# Binding the strand edge of a bacterial cupin

An exposed β-strand poses a twofold chemical problem. Its backbone offers hydrogen bonds that demand precise geometry, while the side chains around it mix hydrophobic patches with charges that are costly to remove from water. Here a 94-residue minibinder meets such a site on a bacterial cupin domain protein. All structures and outcomes below are computed predictions, not measurements.

Target sequence: MSIPHAAAGVAANLQSPDELLPEAETFVLVKNESFEAIRMAVRKDCEVCHNHHVPGPITIQCLKGCVALTAYGETHSLKSNQWTFLPGGVPHTINGVEDSLVLLTIIFREGKGARHDNVGY

Starting binder: GYELRERQEQGGLEISEKQKKLYDFAKKLIEENAKDGDKVLLMAPPVSDTAIVVYLERKGKNPRWILLSGDLTLEEAKKDLEEMILEMFKKIHQ

A model of the two together, with the target as the first chain:
Amino acid sequence: MSIPHAAAGVAANLQSPDELLPEAETFVLVKNESFEAIRMAVRKDCEVCHNHHVPGPITIQCLKGCVALTAYGETHSLKSNQWTFLPGGVPHTINGVEDSLVLLTIIFREGKGARHDNVGY
Amino acid sequence: GYELRERQEQGGLEISEKQKKLYDFAKKLIEENAKDGDKVLLMAPPVSDTAIVVYLERKGKNPRWILLSGDLTLEEAKKDLEEMILEMFKKIHQ
């Protein structure tokens, strides 16, 4: 099976039917001038350290399993089919509650059209 | 000693020159910091010129994983990678 890279406008599989979670690999779907999308394989009990000083926001979607996201001093679970985002520069950690697949999207630049009060950090 | 497994290819795709430099830098840091009992997987997923993954496990400890990503210059990427790798080893060896 070929590596599941994304071409513009073409559907990409985020999980193949025969993929076993313990053997799942992390891969990059796309990186261009504006953003990067990575399908992460997160092992149970594994703490993921991801560099967080990118100026634009990130989105985090749990595709399968469950991860715990810690940010702003609080920890919340992301279960299958759940999604969240963080503004640029927010320190965070992702911990595998069970073997999980996660879609991480990193936006490289702050958007001017969404300039609002960010007192939540 | 320690165990190191390496992967610079997925599905026949090769990594960029920038990513090769980051990979080699990460490998040197692993070699300088790994201890007996460490099991390390070092990966450079292709497509991205900065993506580096280091997975570290040790019996009796929660495994740790770093992911470098983003629109970074080589020097910015090396700085982040060094910080994450050193902290990863520090925590797992505690």

Initially, the binder's fourth strand pairs with the backbone of target Glu47 and Cys49, while binder loops reach target Val28, Lys31 and Glu36. Every substitution is in the binder and is made on the best design so far.

## Design 1

The substitution is arginine 64 to glutamine, at a fourth-strand residue that forms a salt bridge with target Glu47. Taken alone, this variant is predicted to bind far less tightly than the start. No reliable binding arrangement emerges, suggesting that the charge pair helps secure the paired strands.

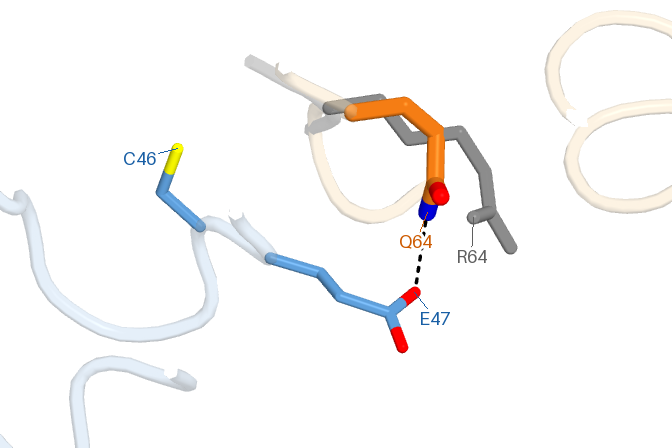
Arginine 64 to glutamine, with the old side chain gray, the new one orange, and target Cys46 and Glu47 blue. These views use one predicted model apiece and draw its polar contacts as dashes; the text counts only contacts that most of the models share.

## Design 2

This design combines serine 48 to tyrosine, proline 63 to valine and leucine 68 to glutamine. Loop residue Ser48 hydrogen-bonds to target Glu36, Pro63 rests against target Asp45 and Cys46, and Leu68 meets target Asn51. Scoring suggests much poorer binding. The modelled complex is too uncertain to implicate any one substitution.

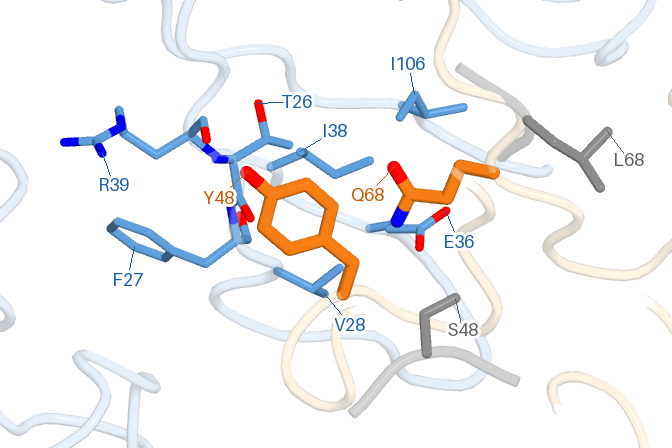
Serine 48 to tyrosine and leucine 68 to glutamine, overlaid on the earlier pose, with target Val28, Glu36 and Ile38.

## Design 3

Serine 48 to tyrosine now accompanies tryptophan 65 to leucine and serine 69 to asparagine. Ser48 bonds to target Glu36, Trp65 covers target Thr26, Ala41, Cys46 and Val48, and Ser69 hydrogen-bonds to target His50. The predicted affinity trails that of the start by a wide margin.

Strand pairing survives, but those two hydrogen bonds disappear, as does binder Asp49's salt bridge to target Lys31. These polar losses may outweigh the contacts gained elsewhere.

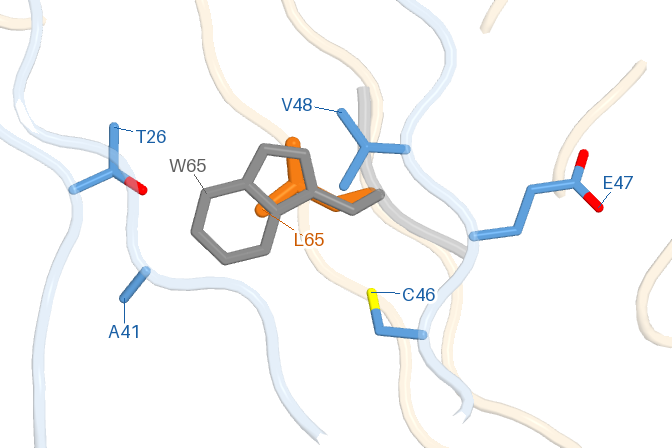
Tryptophan 65 to leucine, with target Thr26, Ala41, Cys46 and Val48.

## Design 4

The substitutions are arginine 7 to glutamate, serine 48 to valine and alanine 51 to leucine. Arg7 pairs with target Glu25, while Ser48 and, marginally, Ala51 contact target Val28 and Glu36. This variant is expected to bind far less tightly than the start. It finds no convincing placement, perhaps through charge repulsion, loop crowding or both.

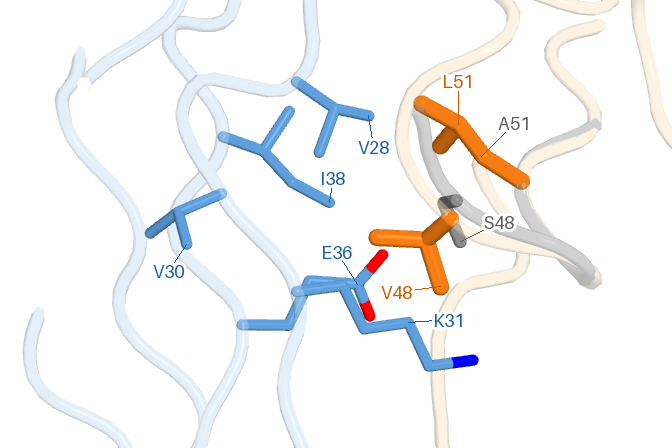
Serine 48 to valine and alanine 51 to leucine, overlaid on the earlier pose, with target Val28, Lys31 and Glu36.

## Design 5

Arginine 7 to asparagine joins glycine 11 to isoleucine and leucine 68 to proline. The original residues respectively pair with target Glu25, graze target Ile3 and lean on target Asn51. Scoring suggests much poorer binding. No dependable complex results; plausible causes include the lost charge and distortion of the strand by proline.

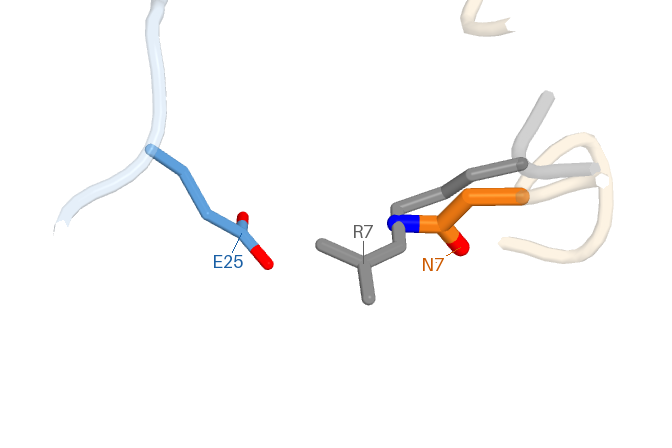
Arginine 7 to asparagine, overlaid on the earlier pose, with target Glu25.

## Design 6

Tryptophan 65 to threonine replaces the fourth-strand ring that covers target Thr26, Ala41, Cys46 and Val48. The predicted affinity far exceeds that of the start, and this becomes the best design so far.

Thr65 keeps the backbone bonds to target Glu47 and Cys49 and still meets target Val48. The ring's other contacts go, along with binder Lys91's salt bridge to target Glu47, so added contact cannot explain the gain. Threonine favors β-strands, and its smaller size may let the strands pair more comfortably.

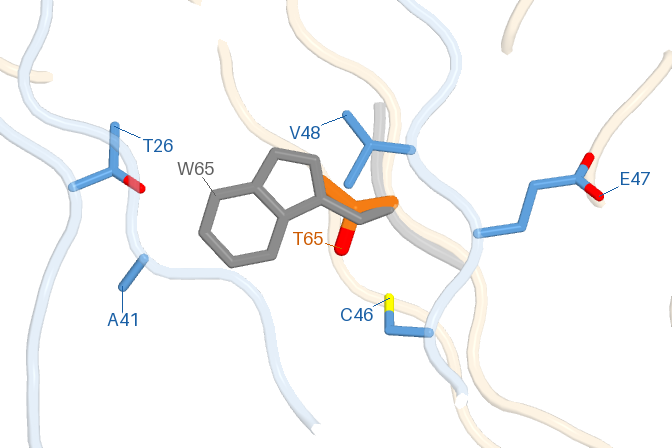
Tryptophan 65 to threonine, with target Thr26, Ala41, Cys46 and Val48.

## Design 7

With Thr65 carried forward, this design adds leucine 13 to serine, proline 63 to asparagine and glutamate 83 to serine. Pro63 lies against target Asp45 and Cys46; Leu13 and Glu83 only brush target His5 and His53, respectively. The variant is predicted to bind far less tightly than the best design so far.

Asn63 keeps the backbone bond to target Glu47 but loses target Asp45, and neither serine makes lasting contact. Losing proline's rigidity may contribute.

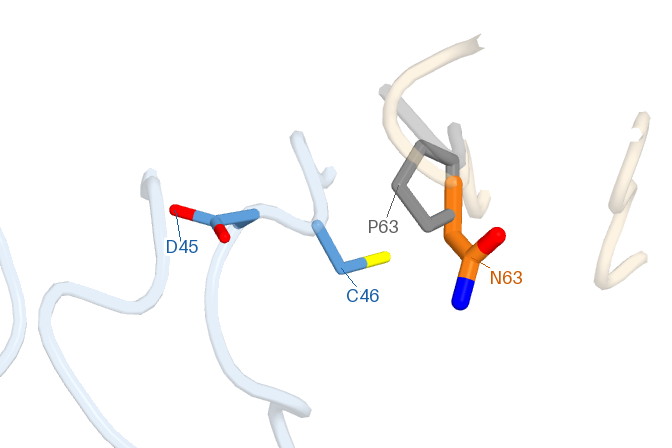
Proline 63 to asparagine, with target Asp45 and Cys46.

## Design 8

Isoleucine 66 to valine shortens a fourth-strand residue that scarcely reaches target Cys49. Scoring suggests essentially unchanged binding, and the substitution is not adopted here. Valine makes the same faint contact and, being β-branched too, probably supports the strand equally well.

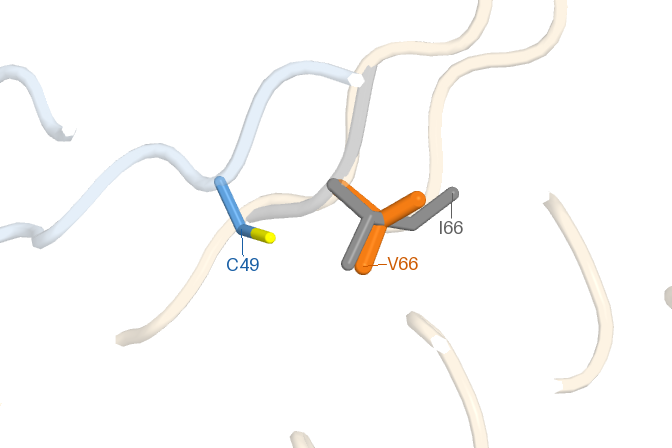
Isoleucine 66 to valine, with target Cys49.

## Design 9

Threonine 65 to arginine alters the strand residue resting on target Val48. The predicted affinity falls far below that of the best design so far. Arg65 retains the backbone pairing and hydrogen-bonds to target Thr26, but leaves Val48. A long, charged side chain may fit this partly hydrophobic spot poorly.

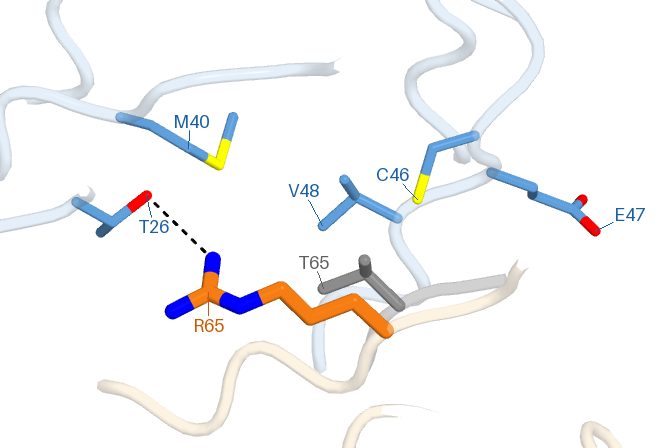
Threonine 65 to arginine, with target Thr26, Met40 and Val48.

## Design 10

Leucine 68 to serine changes a strand side chain lying against target Asn51. Taken alone, this variant is expected to bind about as tightly as the best design so far, which stays in place. Ser68 hardly reaches the asparagine, so that packing probably contributes little.

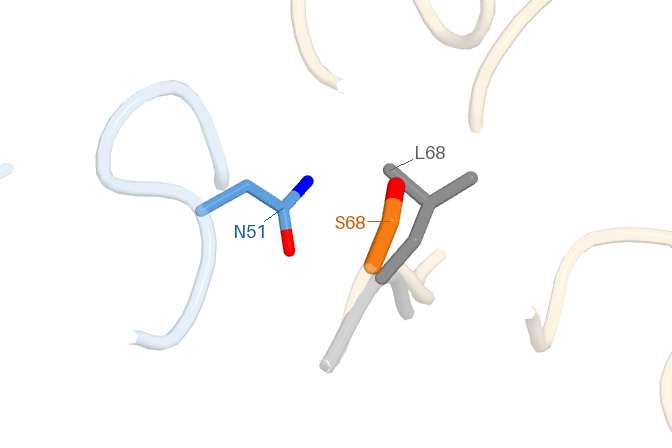
Leucine 68 to serine, with target Asn51.

## Design 11

The substitutions are aspartate 49 to tryptophan, arginine 64 to tyrosine and aspartate 71 to glutamate. The original residues form salt bridges with target Lys31, Glu47 and Arg109, respectively. Scoring suggests much poorer binding.

Both aromatics touch the former partners without complementing their charges. Binder Glu71 and Lys91 take up salt bridges to target Lys31 and Glu47, apparently without making up the loss.

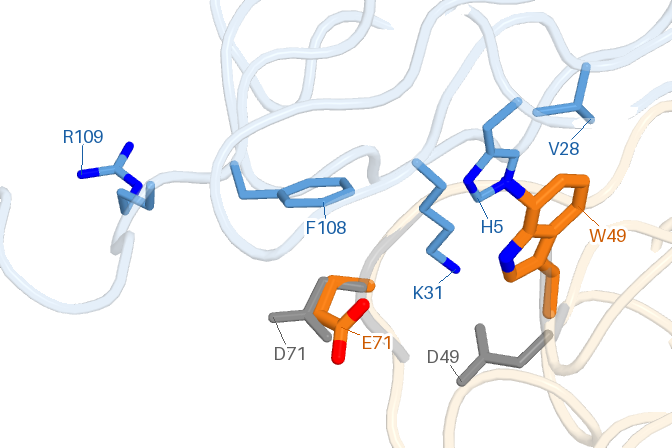
Aspartate 71 to glutamate and aspartate 49 to tryptophan, with target Lys31, Phe108 and Arg109.

## Design 12

Arginine 7 to lysine changes the first-strand partner of target Glu25. The predicted affinity roughly equals that of the best design so far, and arginine stays. Lys7 preserves the salt bridge, suggesting that either positive group serves.

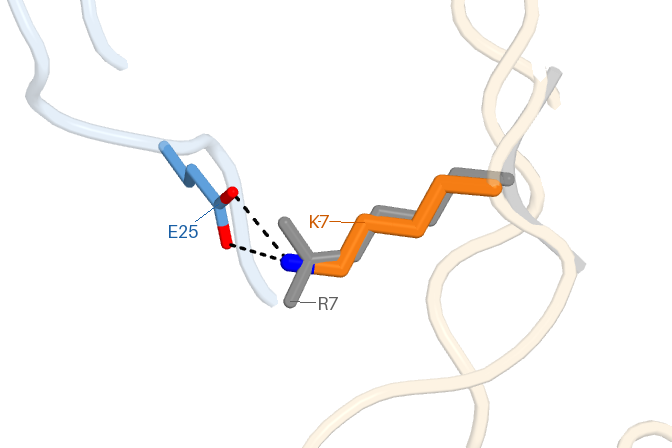
Arginine 7 to lysine, with target Glu25.

## Design 13

Leucine 67 to phenylalanine enlarges a strand residue that nestles against target Ile38 and His50 and makes backbone bonds with target Cys49 and Asn51. This variant is predicted to bind less tightly than the best design so far. Phe67 additionally reaches target Thr26 but loses the bond to Asn51, perhaps because the ring nudges the strands apart.

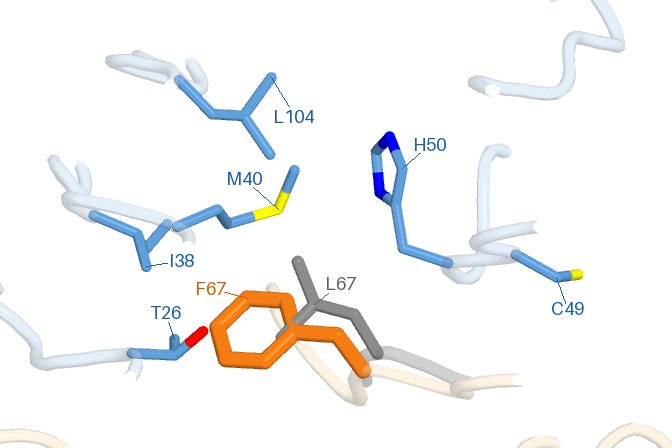
Leucine 67 to phenylalanine, with target Thr26, Ile38 and His50.

## Design 14

Arginine 7 to lysine comes with leucine 67 to proline and aspartate 80 to glycine. Arg7 pairs with target Glu25, Leu67 bonds to the target strand, and helical Asp80 hydrogen-bonds to target Asn51 and His53. Scoring suggests much poorer binding.

The binder has no well-defined placement. Since Lys7 is tolerated alone, suspicion falls on proline, which lacks the backbone NH needed for pairing, and glycine, which removes Asp80's polar group.

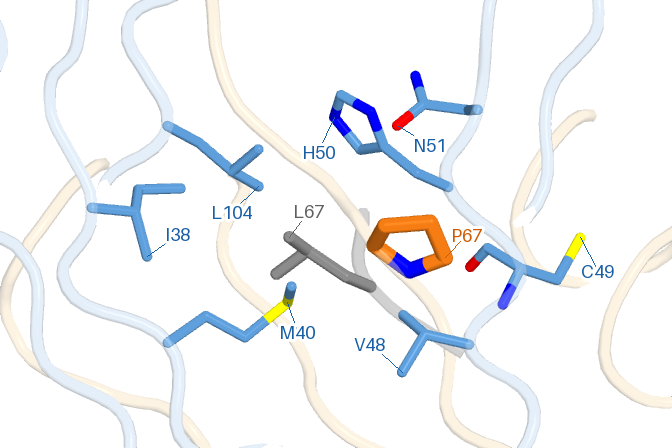
Leucine 67 to proline, overlaid on the earlier pose, with target Ile38, Cys49, His50 and Asn51.

## Design 15

Serine 48 to valine replaces the loop residue that touches target Val28 and Lys31 and hydrogen-bonds to target Glu36. The predicted affinity greatly trails that of the best design so far. Binder Val48 makes no persistent contact, and neighboring Val47 loses target Val30. A small hydroxyl-bearing side chain probably holds this loop in place.

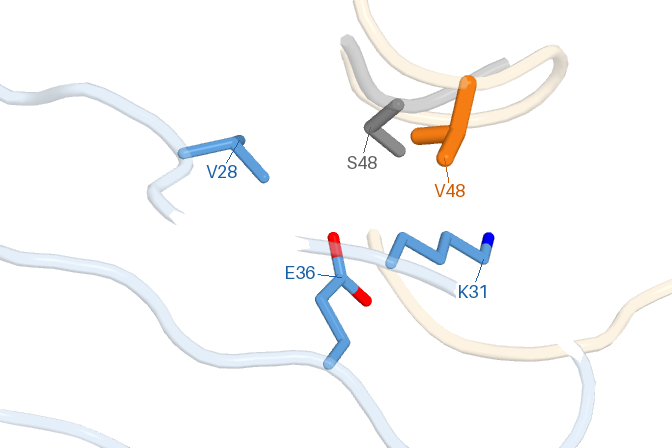
Serine 48 to valine, with target Val28, Lys31 and Glu36.

## Design 16

Proline 63 to leucine changes the residue just before the fourth strand, which rests on target Asp45 and Cys46. Taken alone, this variant is expected to bind less tightly than the best design so far. Leu63 keeps the backbone bond to target Glu47 but loses that packing, suggesting that proline's compact ring fits more closely.

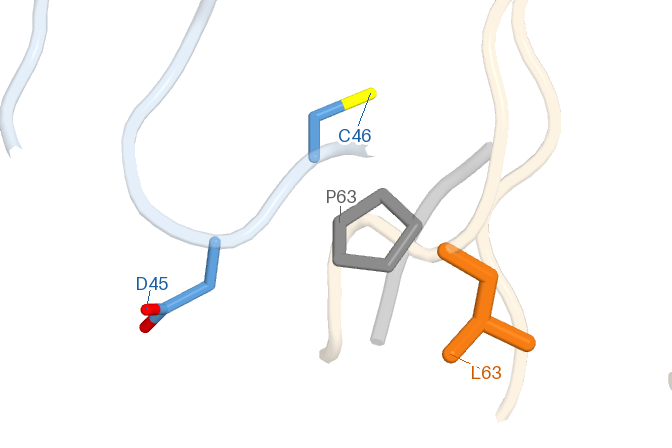
Proline 63 to leucine, with target Asp45 and Cys46.

## Design 17

This design combines threonine 65 to glutamine, isoleucine 66 to valine and isoleucine 92 to alanine. Thr65 meets target Val48, Ile66 grazes target Cys49, and helical Ile92 has no consistent target contact. Scoring suggests better binding, so all three substitutions are carried forward.

Gln65 preserves the strand pairing and the contact with target Val48. Binder Met43 and Val53 now reach target Thr26, and Leu67 regains target Met40. Closer packing may explain the gain, though no single substitution can be credited.

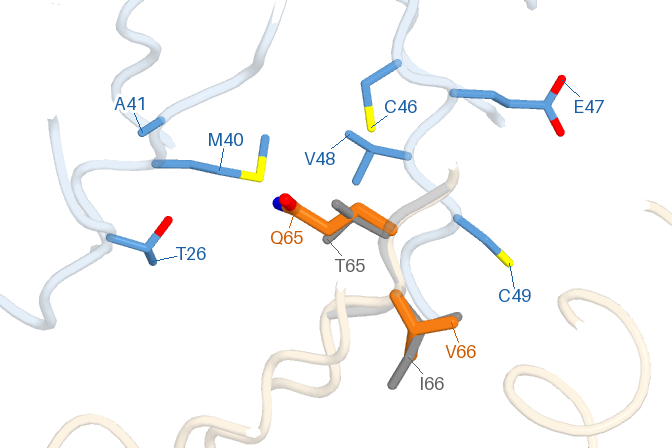
Threonine 65 to glutamine and isoleucine 66 to valine, with target Thr26, Met40, Val48 and Cys49.

## Design 18

The substitutions are glutamine 10 to glutamate, serine 69 to proline and glutamate 83 to lysine. Gln10 touches target Ile3 and bonds to the backbone of target Thr26, Ser69 bonds to target His50, and Glu83 skims target His53. The predicted affinity trails that of the best design so far.

Glu10 and Lys83 make no lasting contact. Pro69 settles against target Ile38, His50 and Ile106, but binder Leu67 loses some packing and its backbone bond to target Asn51. The new hydrophobic contact may not repay the lost hydrogen bonds.

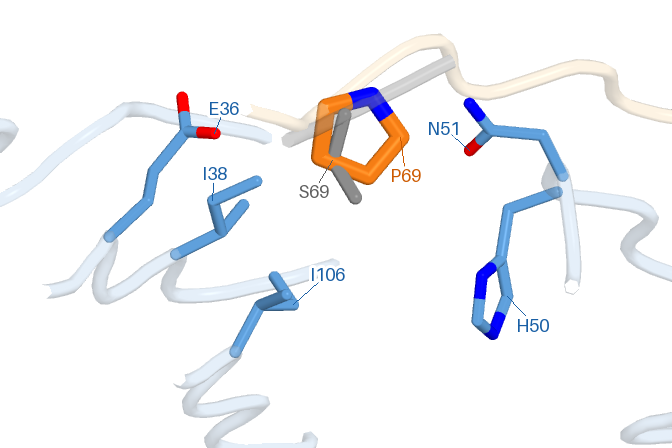
Serine 69 to proline, with target Ile38, His50 and Ile106.

## Design 19

Glycine 70 to alanine adds a methyl group to a loop residue whose backbone bonds to target Lys31 and Glu36. This variant is predicted to bind less tightly than the best design so far. Ala70 loses the bond to Glu36, and binder Ser69 switches to that glutamate from target His50. Glycine probably permits a loop shape that alanine disfavors.

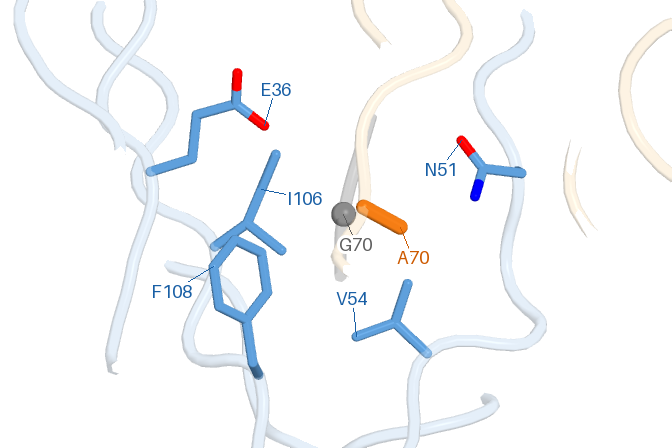
Glycine 70 to alanine, with target Glu36, Asn51 and Phe108.

## What this target wants from a binder

The best overall is design 17, predicted to bind far better than the start, with a confidently modelled interface. Its net substitutions are tryptophan 65 to glutamine, isoleucine 66 to valine and isoleucine 92 to alanine.

Final binder: GYELRERQEQGGLEISEKQKKLYDFAKKLIEENAKDGDKVLLMAPPVSDTAIVVYLERKGKNPRQVLLSGDLTLEEAKKDLEEMILEMFKKAHQ

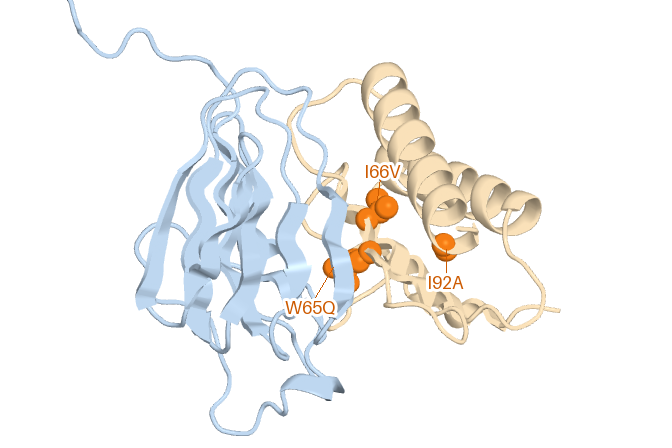
The whole final complex, with the target pale blue, the binder pale orange and side chains that differ from the start as orange spheres.

The predictions favor backbone pairing from binder positions 63, 65 and 67 to target Glu47, Cys49 and Asn51. Along that stretch of the binder, they prefer proline at 63, positively charged arginine at 64, a modest neutral residue such as threonine or glutamine at 65, and leucine at 67.

In the binder's loops, they favor small Ser48 and Gly70 beside target Lys31 and Glu36. Binder Asp49 and Ser69 also look useful, though that evidence comes only from combined substitutions. There is room for lysine at 7, valine at 66 and serine at 68.

The predictions discourage tryptophan or arginine at 65, phenylalanine at 67, a hydrophobic replacement for Ser48 and, less certainly, proline within the pairing strand. They tend to reward side chains that leave the hydrogen-bond network intact over those that merely touch more of the target.